Scientist: The target is a PTS EIIA type-2 domain-containing protein from Pleomorphomonas: MELAEMIEPQDVLINHRAASKADLMRDLANLASPRTGIDANTILSLLISRERLGSTGIGSGVAIPHANVPELAASFTLLLRLKQPIDFEAIDEAPVDIIFLTLSPLHKGAAHLSLLASIARNARSAVWLDEVRRAPSPAALHALLAGNAA

The starting nanobody, numbered sequentially along its chain, is: EVQLVESGGGLVQPGGSLRLSCAASGFTGRFIVIAWFRQAPGKEREGVSGILISLITTYYADSVKGRFTISSDNAKNTVYLQMNSLRPEDTAVYYCARNDNLSDYADYDGAMDYWGKGTLVTVSS

Predicted complex (target, then binder):
């Protein structure tokens, strides 16, 4: 599975600033709302409920905040690179600067899980993460999601 | 050594319930997929349900949604499949499988690194 097929170029953002995990979660909901047609407070509530079960900070500066959204017609993924890393309560206690927000319809077969698994697999590569952090533009960053970025 | 041991299969009447268990070694704190597959006589093996450990994310095949629930008990390294409202077409050998490499779709059997021996579920009057 290639991440480039799951993320629209307009849904790749860089140089984002957030003061805290709570602020970031609100920012993610506000960014996703116009793209999905789902109320931002609904998205935020679902993200917070999922995060309460355990941090989605998976290590190496990566977090995958995610939720199932009942009214959502199709999956939505946003890639956000922060200007400065923040504390996300990640499992390795490292601050997070790479965010994959993933929202999925209820009962969407294996696609949602497989997308999260693909992100976790890519995040195992320090070389790839270094390239993601150095990408000079959203377009360059999106190109890296294809796995053979030139 | 990774071992996957299924249990809980048996004979049950239509409308009944069964709970399958998959005892797996060493999955706590890891980002891996544990999934249930099933194979009915004369049919291809198909994905039933799966869970991405540590990210607490699940999937269900369309044919079982609303009837089956997958869960994990990380302290016991065990994944469960609660099967309710069973139908004759649910009759199959159910296999627990594990994808450590996260190499492909979670419902694709070719992606799985390890397999259990299976447990038979028969739904019949």
């Amino acid at each position: 599975m290639e991440l480039a097929e799951m993320i629209e170029p307009q849904d790749v953002l860089i140089n984002h600033r957030a003061a805290s995990k709570a602020d970031l979660m609100r920012d993610l909901a506000n960014l996703a709302s116009p793209r999905t047609g789902i109320d931002a407070n609904t998205i935020l509530s679902l993200l917070i409920s999922r995060e309460r079960l355990g941090s989605t900070g998976i290590g190496s500066g990566v977090a995958i905040p995610h939720a199932n959204v009942p009214e959502l017609a199709a999956s939505f993924t946003l890639l956000l690179r922060l200007k400065q890393p923040i504390d996300f309560e990640a499992i390795d206690e490292a601050p997070v600067d790479i965010i994959f927000l993933t929202l999925s319809p209820l009962h969407k077969g294996a696609a949602h899980l497989s997308l999260l698994a693909s992100i976790a697999r890519n995040a195992r590569s320090a070389v790839w993460l270094d390239e993601v952090r150095r990408a000079p533009s959203p377009a360059a960053l999106h190109a890296l999601l294809a796995g053979n970025a030139a | 050594e990774v071992q996957l041991v299924e249990s809980g299969g048996g004979l049950v009447q239509p409308g009944g319930s069964l709970r399958l268990s998959c005892a797996a070694s060493g999955f706590t704190g890891r980002f891996i997929v544990i999934a249930w597959f099933r194979q009915a006589p004369g049919k291809e093996r198909e994905g039933v349900s799966g869970i991405l450990i540590s990210l607490i994310t699940t999937y269900y095949a369309d044919s079982v949604k609303g009837r089956f629930t997958i869960s994990s008990d990380n302290a016991k390294n065990t994944v469960y499949l609660q099967m309710n409202s069973l139908r004759p077409e649910d009759t199959a050998v159910y296999y627990c499988a594990r994808n450590d490499n996260l190499s492909d779709y979670a419902d694709y059997d070719g992606a799985m690194d390890y397999w259990g021996k299976g447990t038979l579920v028969t739904v019949s009057s």

All structures and binding effects here are model predictions, and experiments might show otherwise.

Is predicted binding preserved, improved or reduced following V33L+L55M+D107L?

Colleague: Sharply reduced, with no reliable pose. In the starting binder, Val33 touches target Leu113, Asp107 touches target Ala110, and Leu55 rests against target Ile58 and His66. Any of the replacements could upset that fit.

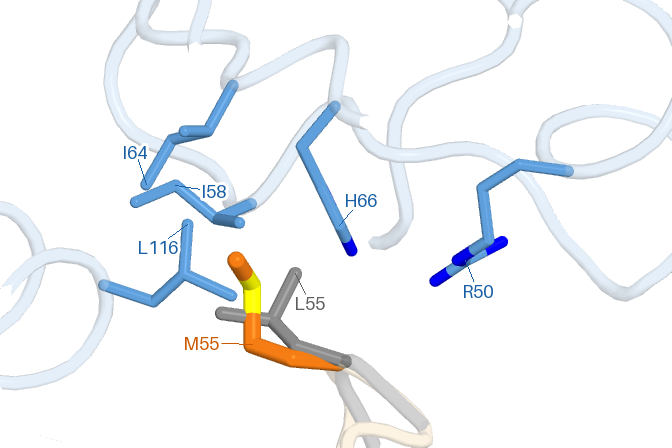
L55M near target Arg50, Ile58 and His66, with the old side chain gray, the new one orange and target residues blue. Throughout, dashed lines are the polar contacts of just the one model drawn; the text goes by what most predictions agree on, which may be fewer bonds.

Scientist: Does F31W+I56Q weaken or strengthen the modelled grip?

Colleague: It weakens it greatly, leaving the pose uncertain. Binder Phe31 lies against target Ile58 and Ile91, and binder Ile56 against target Leu53. Tryptophan may be too bulky, or glutamine too polar, for these greasy patches.

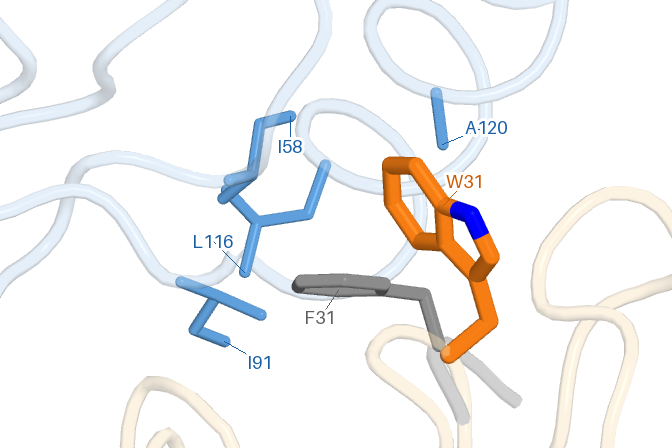
F31W beside target Ile58, Ile91 and Ala120.

Scientist: Is the S103G mutant predicted to be the better binder?

Colleague: No, far worse, without a convincing pose. Binder Ser103 only grazes target Arg121, so contacts don't explain it. Perhaps glycine makes the CDR3 loop too flexible.

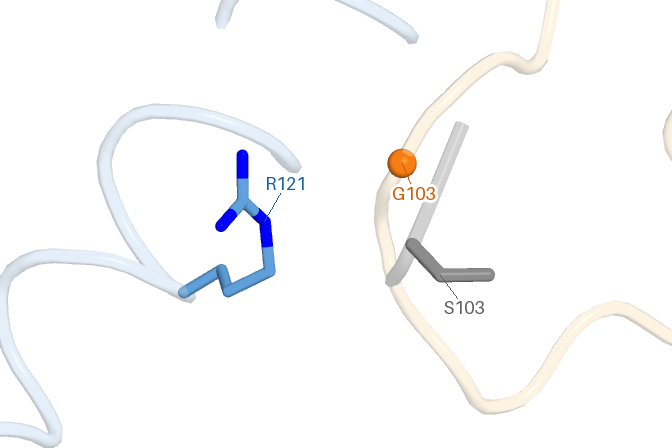
S103G beside target Arg121.

Scientist: Would you estimate that T57S+A106V+A111G improves, impairs or maintains binding?

Colleague: It likely improves it, and this becomes the working design. In the binder's CDR3, Val106 trades alanine's backbone hydrogen bond to target Ser114 for packing against Ala110, Leu113 and Ser114. Ser57 gives up threonine's hydrogen bond to target His66 and most of its packing, while position 111 makes no lasting contact either way. Binder Asp104 also reaches target Met1 as Tyr105 loses its contacts. The valine's added hydrophobic surface may help, but no mutation is isolated.

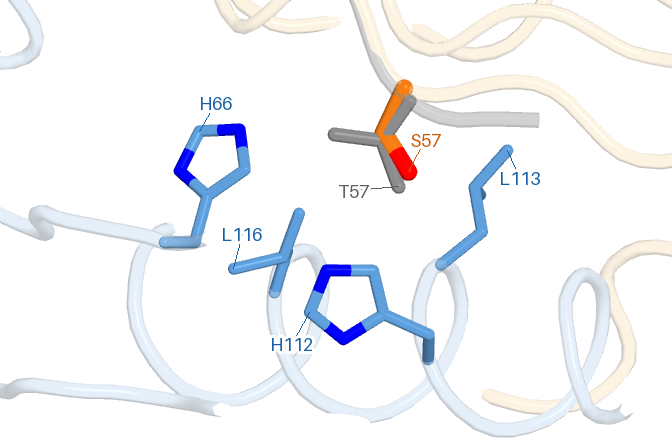
T57S near target His66, His112, Leu113 and Leu116.

Scientist: Does L52R+S57N cost us any predicted binding?

Colleague: Yes, a great deal, and no dependable pose emerges. Binder Leu52 in CDR2 sits on target Leu113 and Leu116, an unpromising place to bury arginine's charge. Asparagine at 57 adds a larger polar group beside those same leucines and may share the blame.

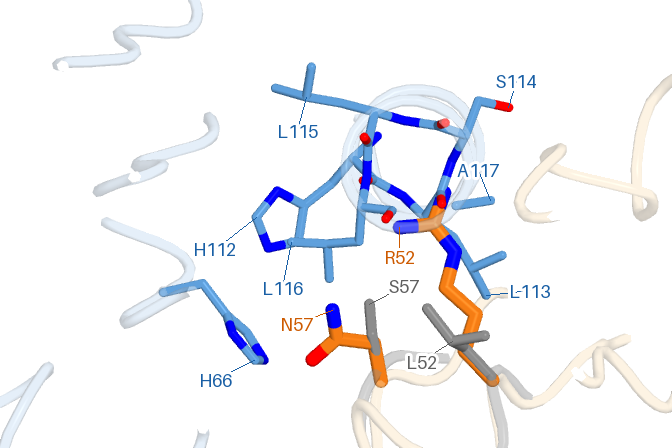
L52R+S57N overlaid on the earlier pose, near target His66, Leu113 and Leu116.

Scientist: What would you expect F31R to do to binding strength?

Colleague: Probably weaken it severely; the model cannot place the binder with confidence. The mutation swaps the CDR1 ring touching target Ile58 and Ile91 for a positive charge close to target Arg124. Both lost hydrophobic contact and repulsion are plausible.

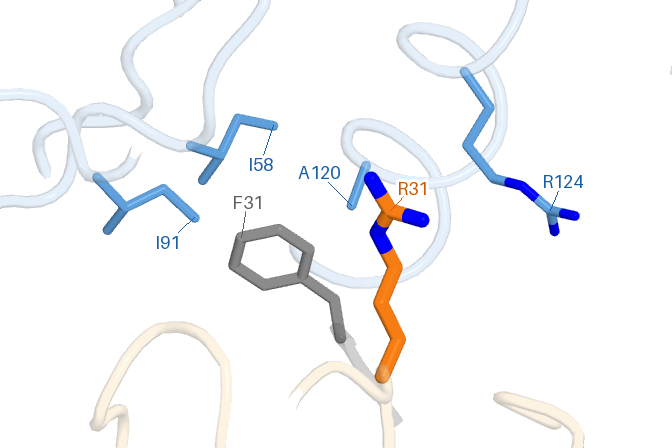
F31R near target Ile58, Ile91 and Arg124.

Scientist: Is predicted binding preserved, improved or reduced with F31L?

Colleague: Improved, so Leu31 joins the working design. It keeps the contact with target Ile58 and the backbone hydrogen bond to Arg124, while exchanging Ile91 for Ala120. A smaller, branched hydrophobic side chain apparently fits here better than a ring.

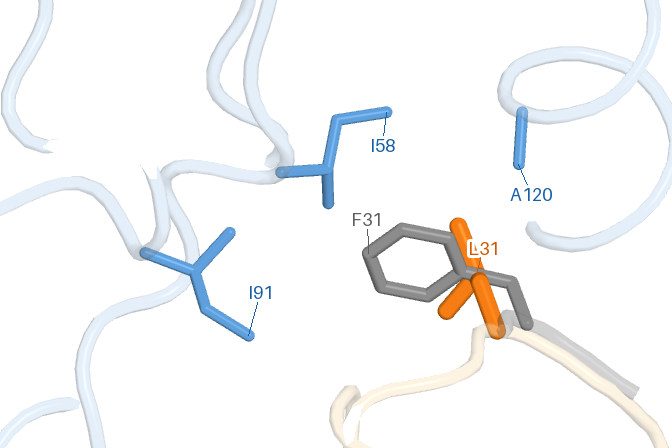
F31L among target Ile58, Ile91 and Ala120.

Scientist: Does N101V weaken or strengthen the predicted hold on the target?

Colleague: It weakens it drastically, with no trustworthy pose. Binder Asn101 merely brushes target Arg121 and Arg124, so direct contacts say little. It may help shape CDR3 so that its neighbors, Asp100 and Leu102, can reach those arginines.

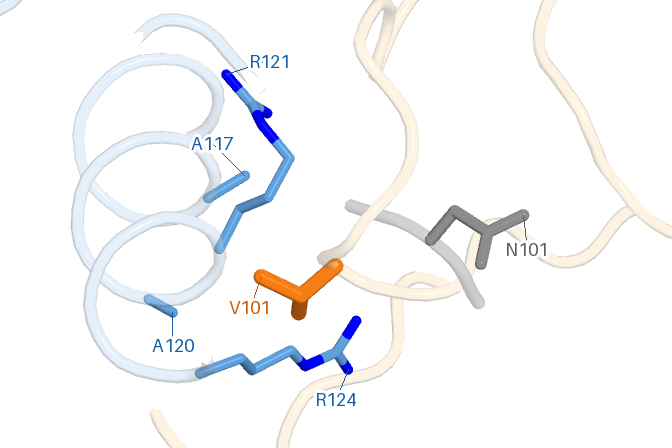
N101V overlaid on the earlier pose, near target Arg121 and Arg124.

Scientist: Is L31E+S57F+N101D predicted to make a better binder?

Colleague: No, a much worse one, despite new contacts. Binder Glu31 and Asp101 form salt bridges with target Arg124 and Arg121 respectively, and Phe57 spreads across His66, His112, Leu113 and Leu116. But the pose shifts, binder position 31 loses target Ile58, and the backbone hydrogen bonds from 31 and 100 to target Arg124 disappear. The gains seemingly cannot pay for the disturbed fit.

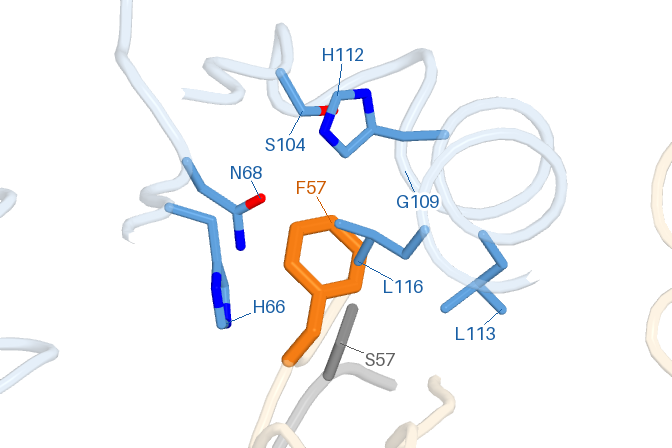
S57F among target His66, Asn68, His112, Leu113 and Leu116.

Scientist: What is your estimate for G29I+S57A: improved, impaired or maintained binding?

Colleague: Likely improved, and both mutations enter the working design. Binder Ala57 settles against target Leu113, which serine only skimmed, and a methyl group plausibly suits that leucine better than a hydroxyl. Binder Gly29 grazed target Ile91, whereas Ile29 has no consistent partner. It could still influence CDR1's shape, so the credit stays undivided.

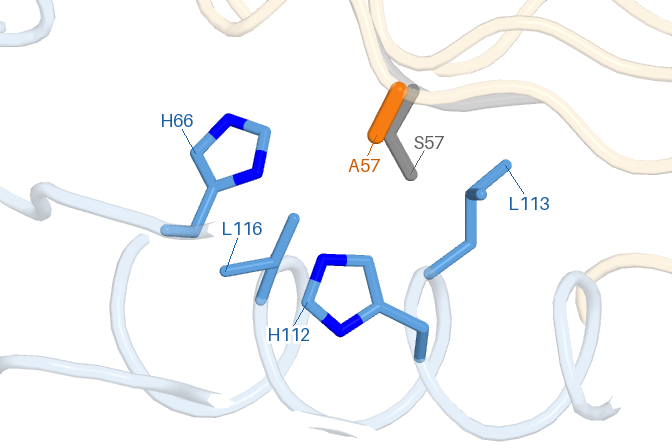
S57A near target His66, Leu113 and Leu116.

Scientist: Does L31Y+G50S cost anything in computed binding?

Colleague: Yes, the loss is large. Binder Tyr31 retains the backbone hydrogen bond to target Arg124 but loses leucine's packing against Ile58 and Ala120. Binder position 50 hardly reaches target Leu113 as either residue. The lost packing is the visible suspect, though serine may contribute.

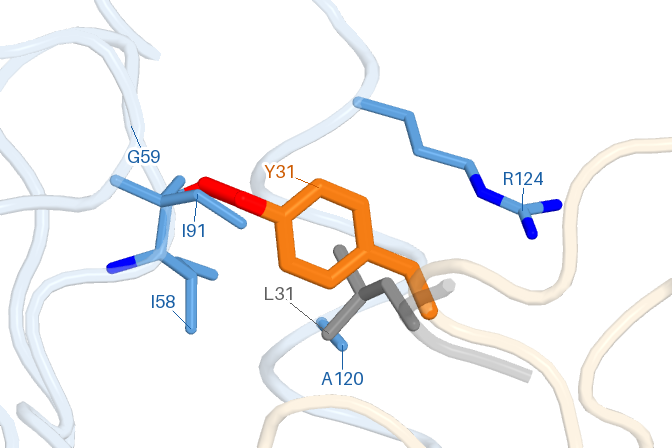
L31Y near target Ile58, Ala120 and Arg124.

Scientist: What, if anything, would you expect from D104Q?

Colleague: Probably little change in binding, and the working design keeps Asp104. Glutamine preserves the hydrogen bonds to target Met1 and Ser114, but drops the packing on Met1 and the salt bridge to Arg121. That charge pair therefore looks dispensable.

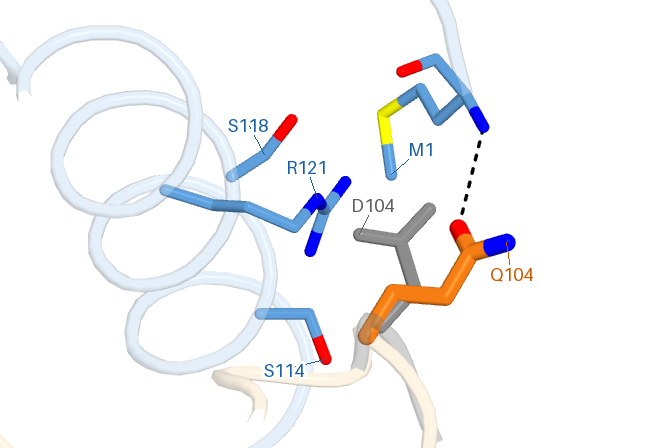
D104Q near target Met1, Ser114 and Arg121.

Scientist: Following L31E+L55Y+L102I, is modelled binding preserved, improved or reduced?

Colleague: Heavily reduced, with no credible pose. All three binder leucines are well packed: Leu31 against target Ile58 and Ala120, Leu55 against Thr56, Ile58, Ile64 and His66, and Leu102 along the helix from Ala117 to Arg124. Added charge, extra bulk or altered branching could each be responsible.

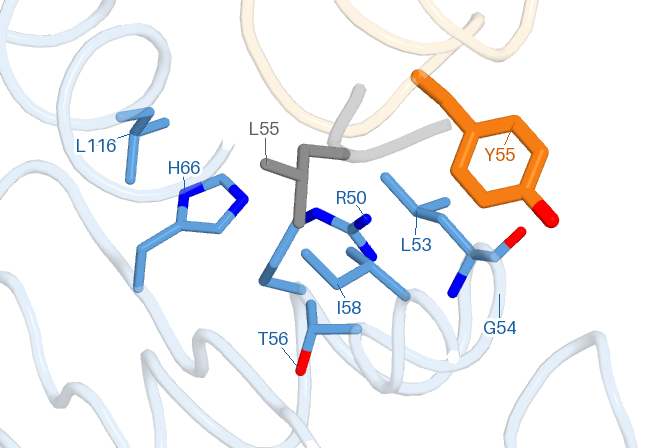
L55Y overlaid on the earlier pose, near target Arg50, Thr56, Ile58 and His66.

Scientist: Is the predicted grip weaker or stronger with T58L+N101D?

Colleague: Much weaker. Binder position 58 stays at the fringe of target Gly109 and Leu113, and Asp101 only grazes target Arg121. The main losses lie elsewhere: binder Leu31 leaves target Ala120, and both Leu31 and Asp100 lose their backbone hydrogen bonds to target Arg124. Extra packing by binder Leu52 and Leu55 apparently fails to compensate.

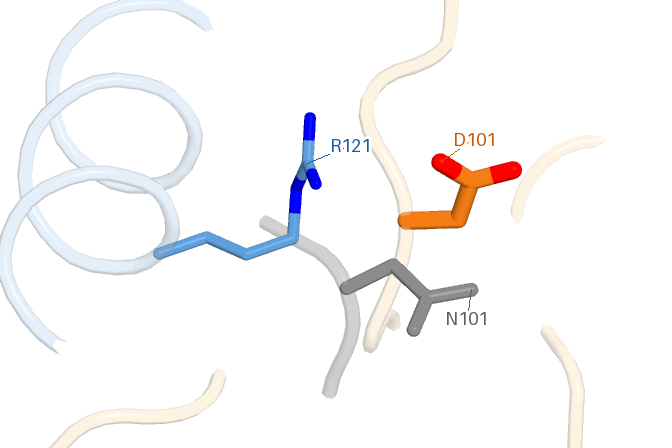
N101D beside target Arg121, with the old binder overlaid on the new pose.

Scientist: Is the A57V+D100E+S103G mutant predicted to bind better?

Colleague: No, worse. Binder Val57 touches target His66, His112 and Leu116 as well as Leu113, Glu100 keeps the backbone bond to target Arg124, and Gly103 remains peripheral. However, binder Leu31, Asp104 and Val106 lose their links to target Ala120, Ser114 and Ala110 respectively. Valine may crowd the interface, but S103G already fared badly alone.

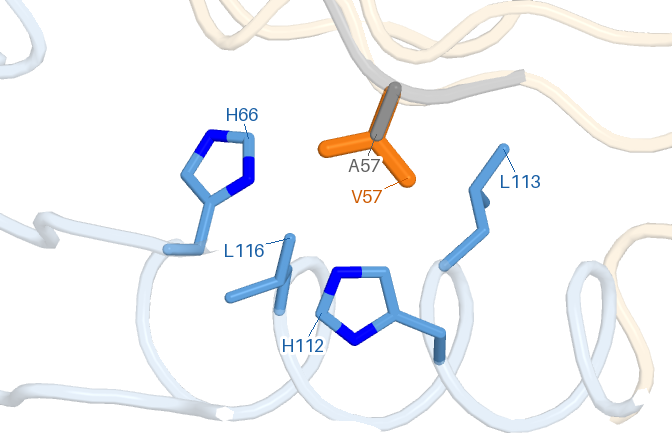
A57V among target His66, His112, Leu113 and Leu116.

Scientist: Which design comes out best overall?

Colleague: The one carrying G29I+F31L+T57A+A106V+A111G, predicted to bind far better than the start, with a confidently modelled interface. Its sequence is: EVQLVESGGGLVQPGGSLRLSCAASGFTIRLIVIAWFRQAPGKEREGVSGILISLIATYYADSVKGRFTISSDNAKNTVYLQMNSLRPEDTAVYYCARNDNLSDYVDYDGGMDYWGKGTLVTVSS

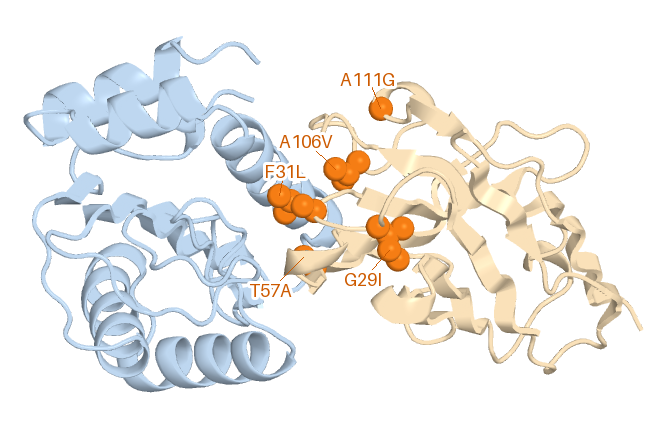
The whole final complex, with the target pale blue, the binder pale orange and side chains differing from the start as orange spheres.

Scientist: So what does this target want from a binder?

Colleague: The predictions favor compact hydrophobic side chains along the target helix from Gly109 to Arg124 and the neighboring patch around Ile58. Binder Leu52, Ala57, Tyr59 and Val106 surround target Leu113, and Leu102 lies further along that helix. Binder Leu31 and Leu55 cover target Ile58, while Ile56 meets Arg50 and Leu53. The clearest single gain is leucine in place of phenylalanine at 31.

They also favor keeping the backbone hydrogen bonds from binder 31 and 100 to target Arg124, and from 55 to target Arg50 and His66. Binder Asn101 and Ser103 seem worth retaining despite their slight contact, while 104 accepts aspartate or glutamine.

Avoid charge or large rings at binder position 31 and, more tentatively because those mutations came in combinations, charge at 52 or bulk at 55 and 57. Extra salt bridges to the target's arginines bring no evident predicted benefit when the surrounding fit suffers.